An aspartate on a helix of the target, the acyl carrier protein from Actinomycetes, stood out at the binding site: it was hydrogen-bonded to four consecutive residues of the starting nanobody. All structures and outcomes here were computed, not measured.

Target sequence: MWDAQFEDILRGFLPFIEPDEELGADASLRDLGLDSLGTVELLALLEGTYGVRFVDDALTMETFATPATLWKTLTQMT

Starting nanobody: QVQLVESGGGLVQAGGSLRLSCAASGSISSANFVGWYRQAPGKQRELVAAIFRRGTIVYADSVKGRFTLSRDNAKNTVYLQMNSLKPEDTAVYYCNVGARFGYWGQGTQVTVSS

The predicted pose of the binder on its target:
Amino acid sequence: MWDAQFEDILRGFLPFIEPDEELGADASLRDLGLDSLGTVELLALLEGTYGVRFVDDALTMETFATPATLWKTLTQMT
Amino acid sequence: QVQLVESGGGLVQAGGSLRLSCAASGSISSANFVGWYRQAPGKQRELVAAIFRRGTIVYADSVKGRFTLSRDNAKNTVYLQMNSLKPEDTAVYYCNVGARFGYWGQGTQVTVSS
């Protein structure tokens, strides 16, 4: 379970999610439109918002696969 | 299709203030992302400030405490109040709706002299 601020930011990088569509924990972020450039920008915003720094071990394809994996990795850095 | 027009740029001395406006031709209240980017000569474009659909506002670390983003949904307009300006803030500022896959304005030049 992630907080509302995380979801609000994440939805801003998912052009294919509908405004009222539920963001499932296992939803594919790539299928919802997150690309490599969007990922870099999302990473920077999350680092600034949560006061964290994603280290090399956290920067994997699996980290940015779903909302749950991204949230888990983010909370491990705090 | 949404058209965006930036205004409010100009030349200002360090320590001064400017207010940028971005007028949209359509509703921006349902957009997942509305924000300002800037690009200085020879540098990559960087996000300055954004407001997300549900009200979350984020700022780049370099402008926190100096810049304030606000939105007037009735006027379909987003504002960036820039205070305590530094020469490092010199750039073309672009309004954006929808982030990478969205719409961009033409840009407005901000020049901060020392």

That aspartate was target D8. Numbering runs sequentially along each chain, not by an antibody scheme. Each mutant was made from the reference, the best design so far, and compared with it.

## Mutant 1

G55F and F101Y changed a CDR2 glycine whose backbone bonded to target D8 and a CDR3 ring resting on target P15. The mutant was predicted to perform far worse than the reference. It could not be placed reliably, perhaps because a ring at 55 crowded the loop.

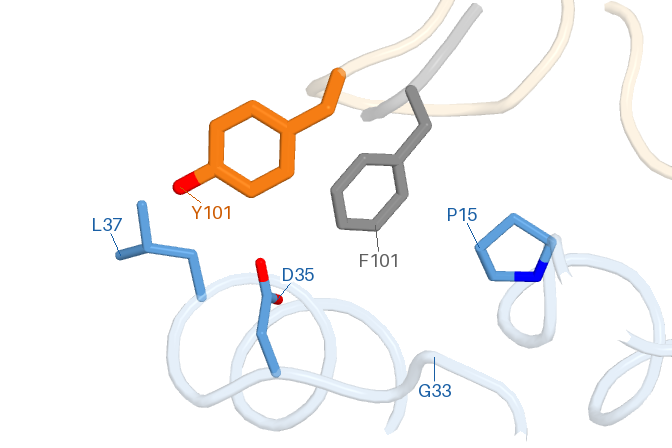
F101Y overlaid on the reference pose near target P15, G33, D35 and L37, with the old side chain gray, the new orange and the target blue. These views use one predicted model apiece and draw its polar contacts as dashes; the text goes by what most predictions agree on, which may be fewer bonds.

## Mutant 2

R54N and R100Y replaced arginines in CDR2 and CDR3 that formed salt bridges with target E7 and D35, respectively. With both applied, predicted binding was greatly reduced. No dependable pose emerged; losing two charge pairs at once may have been too costly.

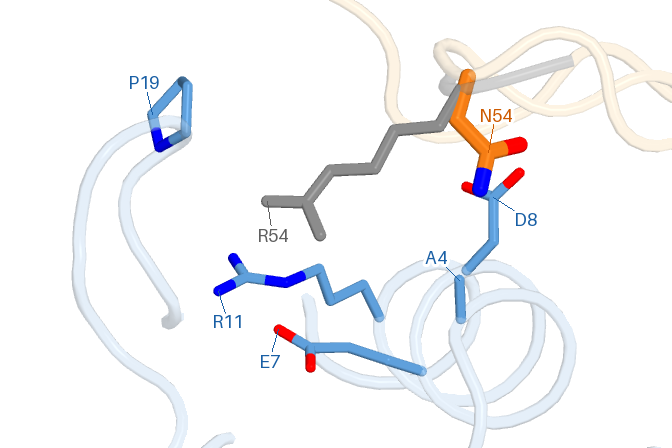
R54N overlaid on the reference pose near target E7, D8 and R11.

## Mutant 3

N32L in CDR1 and A99S in CDR3 altered residues that only grazed the target around G12. There was reason to expect much weaker binding. The binder's position became uncertain, which such faint original contacts did not explain.

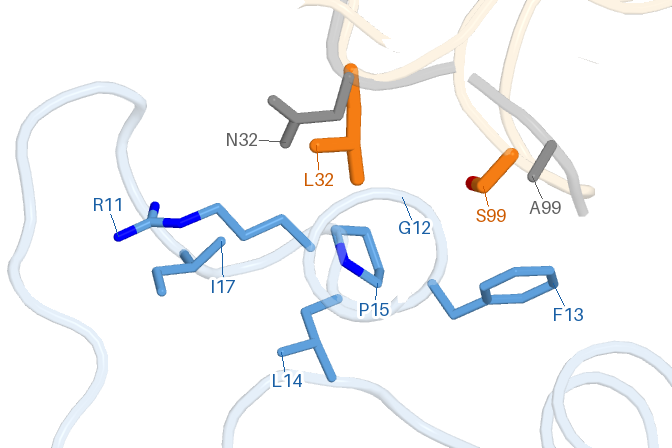
N32L and A99S overlaid on the reference pose near target G12 and P15.

## Mutant 4

R54G removed the side chain touching target E7, D8 and R11, and A99P replaced the alanine near target G12. The computed estimate left binding about unchanged, and neither change was kept. G54 retained the backbone bond to target D8, while P99 met target P15 and binder R100 and F101 lost their contacts. The backbone at 54 probably mattered more than the side chain.

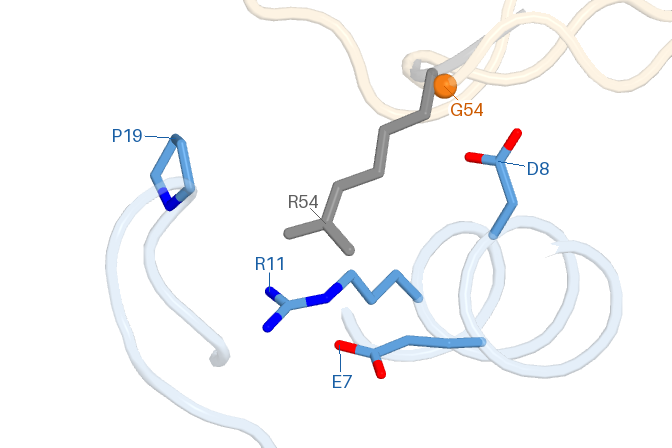
R54G beside target E7, D8, R11 and P19.

## Mutant 5

N32W and F33R changed two CDR1 residues that brushed target G12. Set against the reference, this was a weaker predicted binder. W32 hydrogen-bonded to target D8 and R33 to the target G12 backbone, but binder R53 lost its bond to D8 and binder F101 left target P15. The new contacts may have shifted the neighboring loops.

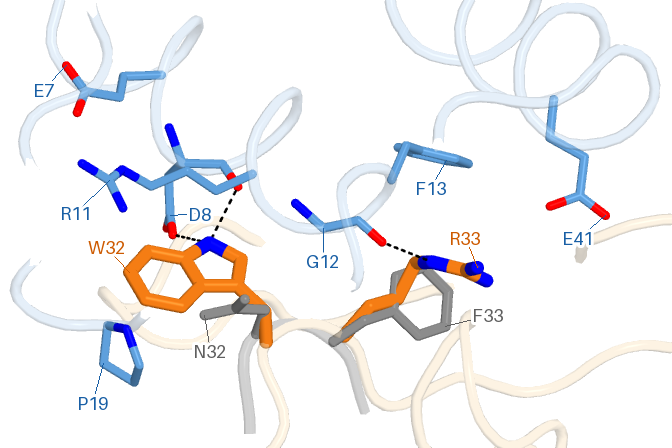
N32W and F33R beside target D8, G12 and F13.

## Mutant 6

F52N replaced the CDR2 ring lying across target D8, I9, G12, F13 and L45, and G55Y replaced the glycine bonded to D8. The modelled mutant performed far worse than the reference. It had no reliable pose, plausibly through lost hydrophobic burial, crowding at 55, or both.

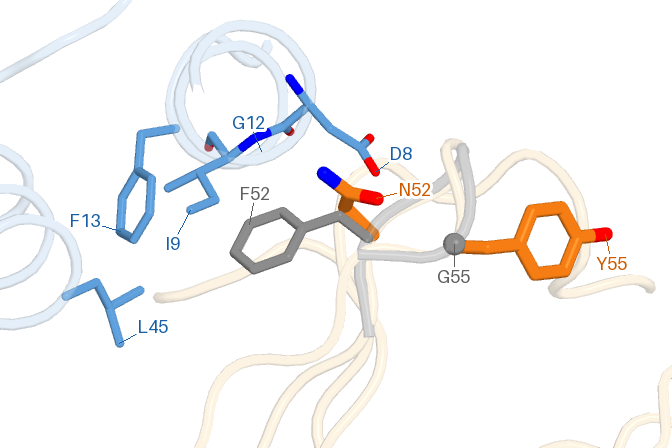
F52N and G55Y overlaid on the reference pose near target D8, F13 and L45.

## Mutant 7

N32R lengthened a residue that skimmed target R11, G12, L14 and I17, while G98K changed a CDR3 glycine with no steady contact. With these applied, predicted binding was greatly enhanced, and the mutant became the reference.

R32 hydrogen-bonded to the target G12 backbone and lay against G12 and P15, whereas K98 only grazed target G12 and E41. Binder R100 and F101 lost their contacts. Arginine can reach exposed carbonyls at a helix end, and added positive charge may have suited this acidic target, but neither change was tested alone.

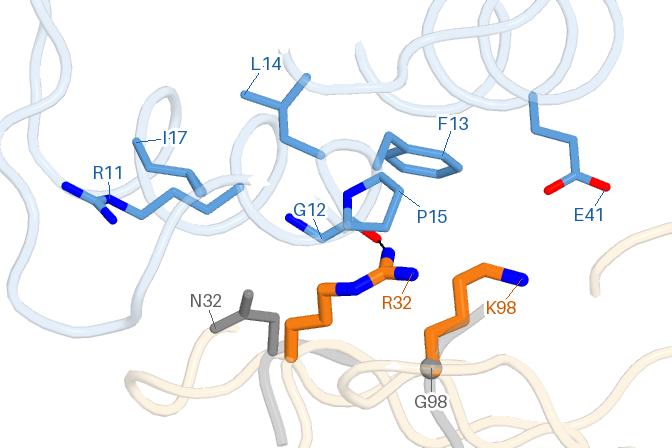
N32R and G98K beside target G12, P15 and E41.

## Mutant 8

In CDR2, R53K changed a residue touching target D8 and P19, and T56S one touching target Q5, D8 and I9. Binding was expected to be weaker. K53 kept its contacts and binder K98 gained a salt bridge to target E41, but S56 reached only D8. Threonine's methyl group may have supplied useful packing.

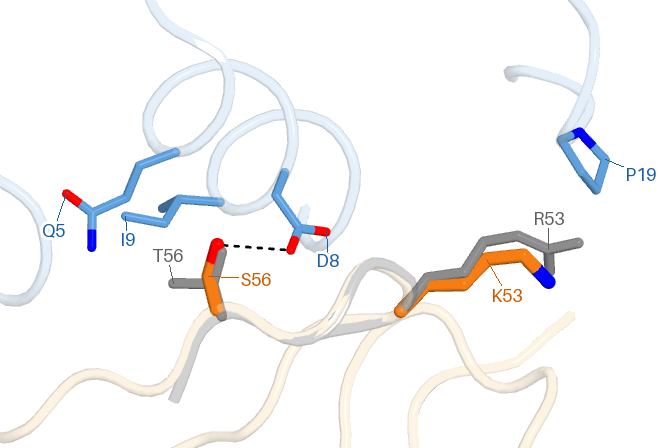
T56S and R53K beside target Q5, D8, I9 and P19.

## Mutant 9

R53I and R54G removed both CDR2 arginines, which together touched target E7, D8, R11 and P19. The prediction was that this greatly weakened binding. G54 kept its backbone bond to target D8, but I53 hardly reached D8 and left P19. Since R54G had been tolerated earlier, suspicion fell on the branched isoleucine or the combined loss of charge.

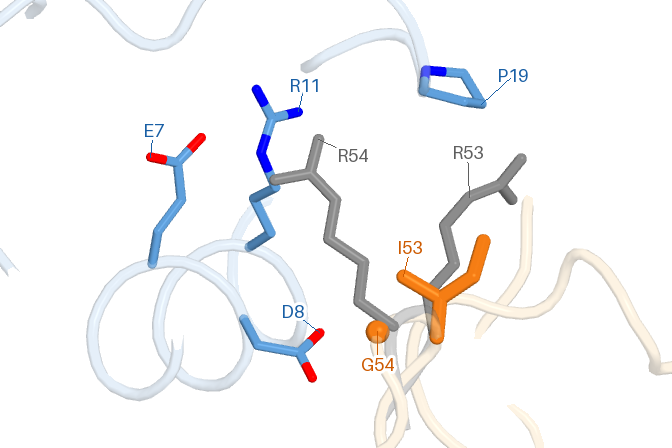
R54G and R53I beside target E7, D8, R11 and P19.

## Mutant 10

V58A trimmed a CDR2 residue resting on target I9 and L45, and A99Y enlarged one without steady contact. Set against the reference, this was a stronger predicted binder, and both changes were carried forward.

A58 kept both contacts, and Y99 found no stable partner. Binder F33 now packed against target F13, and binder L47 against target E41. The smaller residue at 58 may have let the surfaces settle closer.

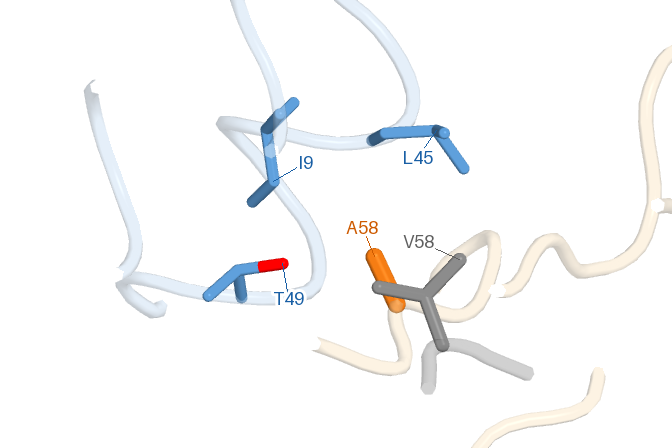
V58A beside target I9, L45 and T49.

## Mutant 11

F33L and F52I replaced two rings touching target F13, the second also spanning D8, I9, G12 and L45. The mutant was predicted to perform worse than the reference. L33 still met target F13, but I52 lost F13 and L45. Binder residues 53 to 55 lost their backbone bonds to target D8, although R54 gained a salt bridge there. The broad ring at 52 probably helped seat the loop.

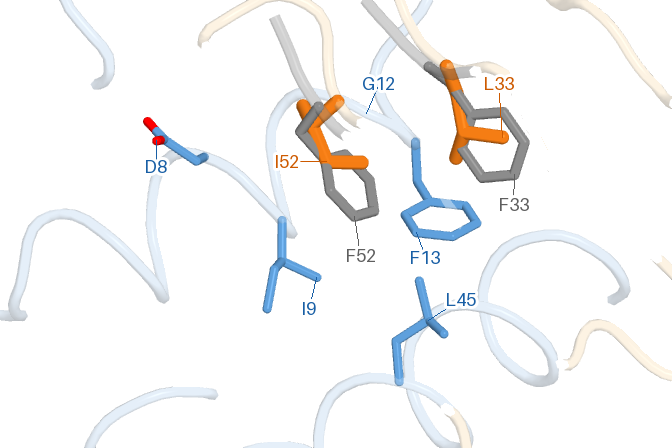
F52I and F33L beside target D8, F13 and L45.

## Mutant 12

R32N and R54G removed one arginine touching target G12, L14 and P15 and another paired with target E7. With both applied, modelled binding was reduced. N32 merely brushed target G12, G54 kept only its backbone bond, and binder R53 lost its bond to target D8. Asparagine was probably too short to stand in for R32.

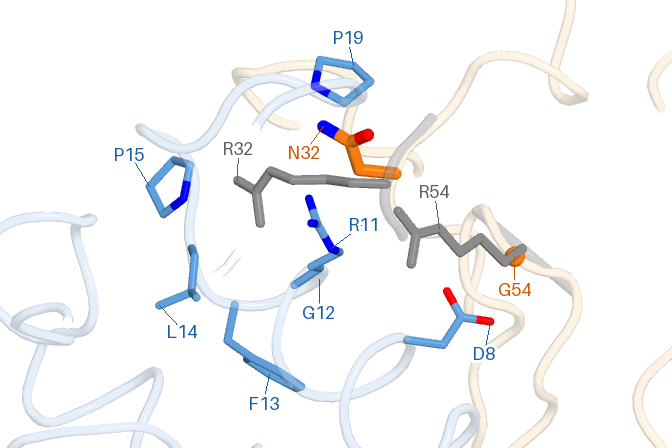
R54G and R32N beside target D8, G12 and P15.

## Mutant 13

R54G again removed the partner of target E7, and Y99H changed a residue with no steady contact. Binding was expected to be neither stronger nor weaker, and the reference stayed. G54 kept its backbone bond, H99 found no partner, and binder R53 again lost its bond to target D8. Tolerance of these losses pointed to R32N as the costly change in the previous mutant.

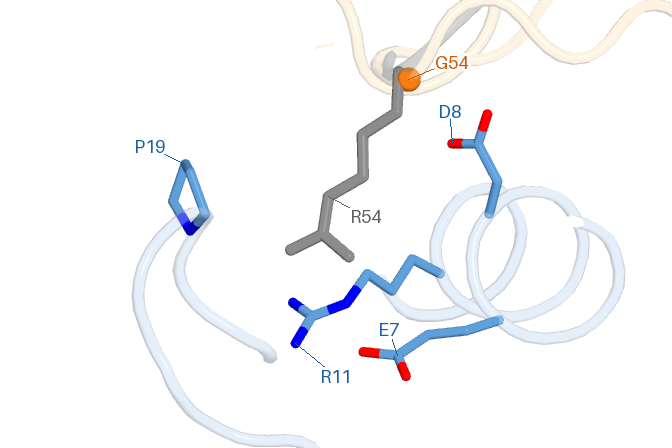
R54G beside target E7, D8, R11 and P19.

## Mutant 14

A58V restored valine against target I9 and L45, and Y59Q replaced a CDR2 ring skimming target A44, L45, G48 and T49. The computed verdict was weaker binding. V58 kept its partners and Q59 had none, while binder F33 and L47 lost the contacts gained in mutant 10. This fitted the idea that bulk at 58 held the surfaces apart.

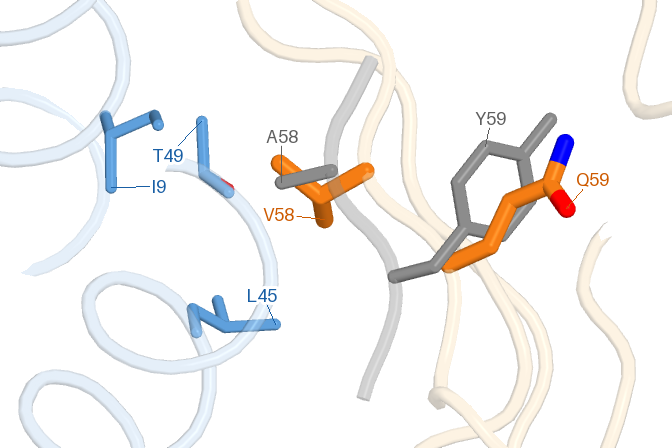
A58V and Y59Q beside target I9, L45 and T49.

## Mutant 15

F52R replaced the ring covering target I9, F13 and L45, and R100M an arginine grazing target P15 and F16. Set against the reference, this was a far weaker predicted binder. No trustworthy pose emerged, probably because a charge at 52 suited the hydrophobic patch poorly.

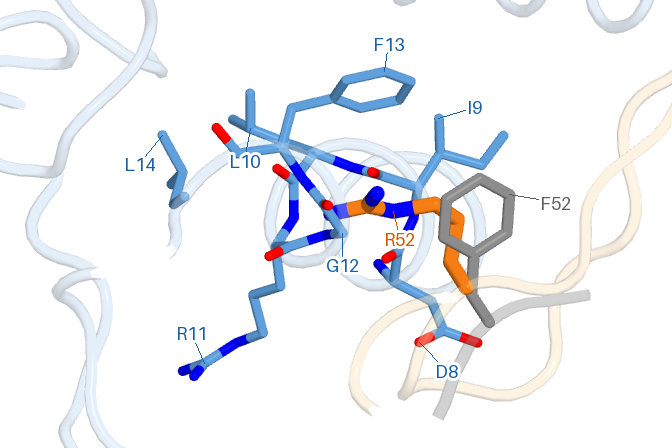
F52R overlaid on the reference pose near target I9, G12 and F13.

## Mutant 16

R32D reversed the charge beside target G12, L14 and P15, and A58Y enlarged the alanine on target I9 and L45. The modelled mutant performed far worse than the reference. D32 lost the hydrogen bond, and Y58 traded target I9 for G48. Binder F33, L47 and K64 lost contacts, though R54 and R100 gained bonds to the target backbone. Both acidity and bulk may have hurt.

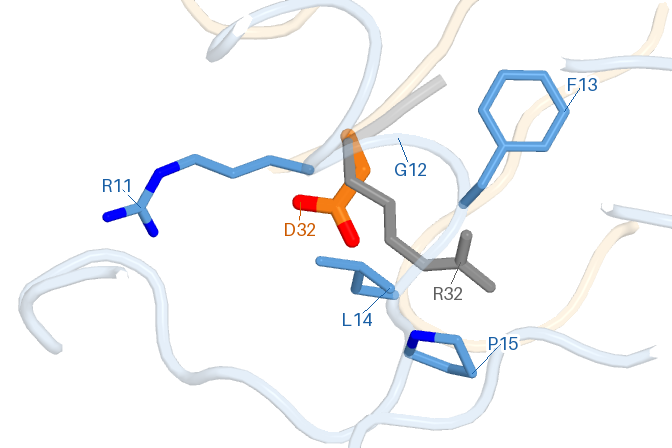
R32D beside target G12, L14 and P15.

## Mutant 17

R32Q replaced the arginine bonded to target G12, and A58L the alanine on target I9 and L45. With these applied, predicted binding was greatly reduced. Q32 made only faint contacts. L58 kept its partners, but binder F33, L47 and K64 again lost contacts, suggesting that even these milder changes disturbed the fit.

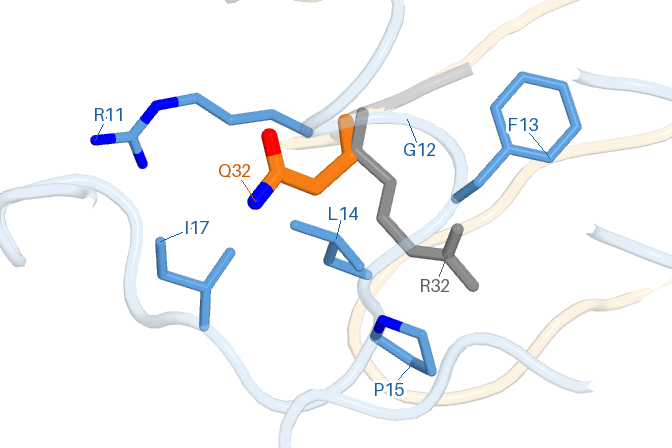
R32Q beside target R11, G12 and I17.

## Mutant 18

A58N changed the alanine facing target I9 and L45, and R100L the arginine lightly touching target P15 and F16. There was reason to expect much weaker binding. The binder could not be placed with confidence, possibly because a polar amide is costly to bury against aliphatic side chains.

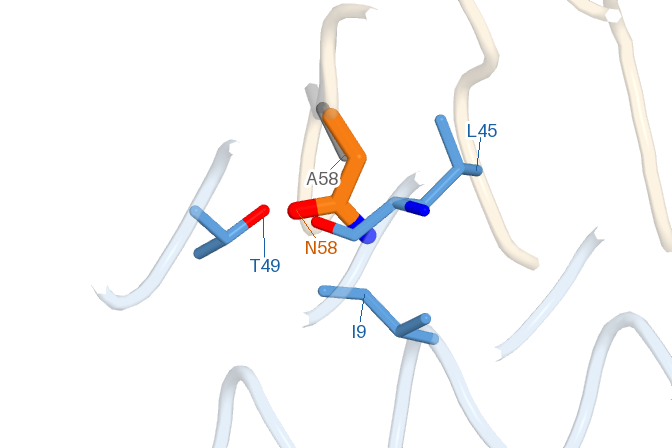
A58N overlaid on the reference pose near target I9, L45 and T49.

## What the predictions favored

The best design was mutant 10, carrying N32R, V58A, G98K and A99Y. It had a confidently modelled interface and was predicted to bind far better than the start.

Final sequence: QVQLVESGGGLVQAGGSLRLSCAASGSISSARFVGWYRQAPGKQRELVAAIFRRGTIAYADSVKGRFTLSRDNAKNTVYLQMNSLKPEDTAVYYCNVKYRFGYWGQGTQVTVSS

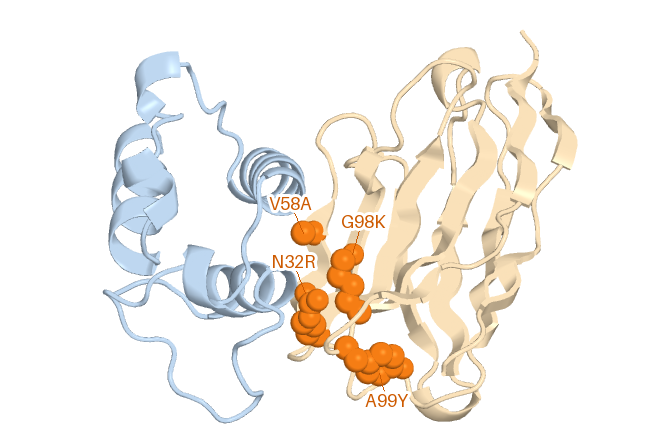
The final complex, with the target pale blue, the binder pale orange and side chains differing from the start as orange spheres.

The predictions favored a binder with aromatic F52 over target I9, F13 and L45, and a CDR2 backbone gripping target D8, with R53, G55 and T56 retained. They also favored a long, positive R32 reaching the target G12 backbone and a small, nonpolar A58. Binder F33 on target F13 and framework Y37, L47 and K64 along target E41, L45 and G48 completed the interface.

Binder positions 54 and 99 appeared more tolerant. Disfavored designs had non-aromatic residues at 52, rings at 55, larger or polar residues at 58, or replacements for R32. Because changes always came in pairs, these single-position preferences remained inferences.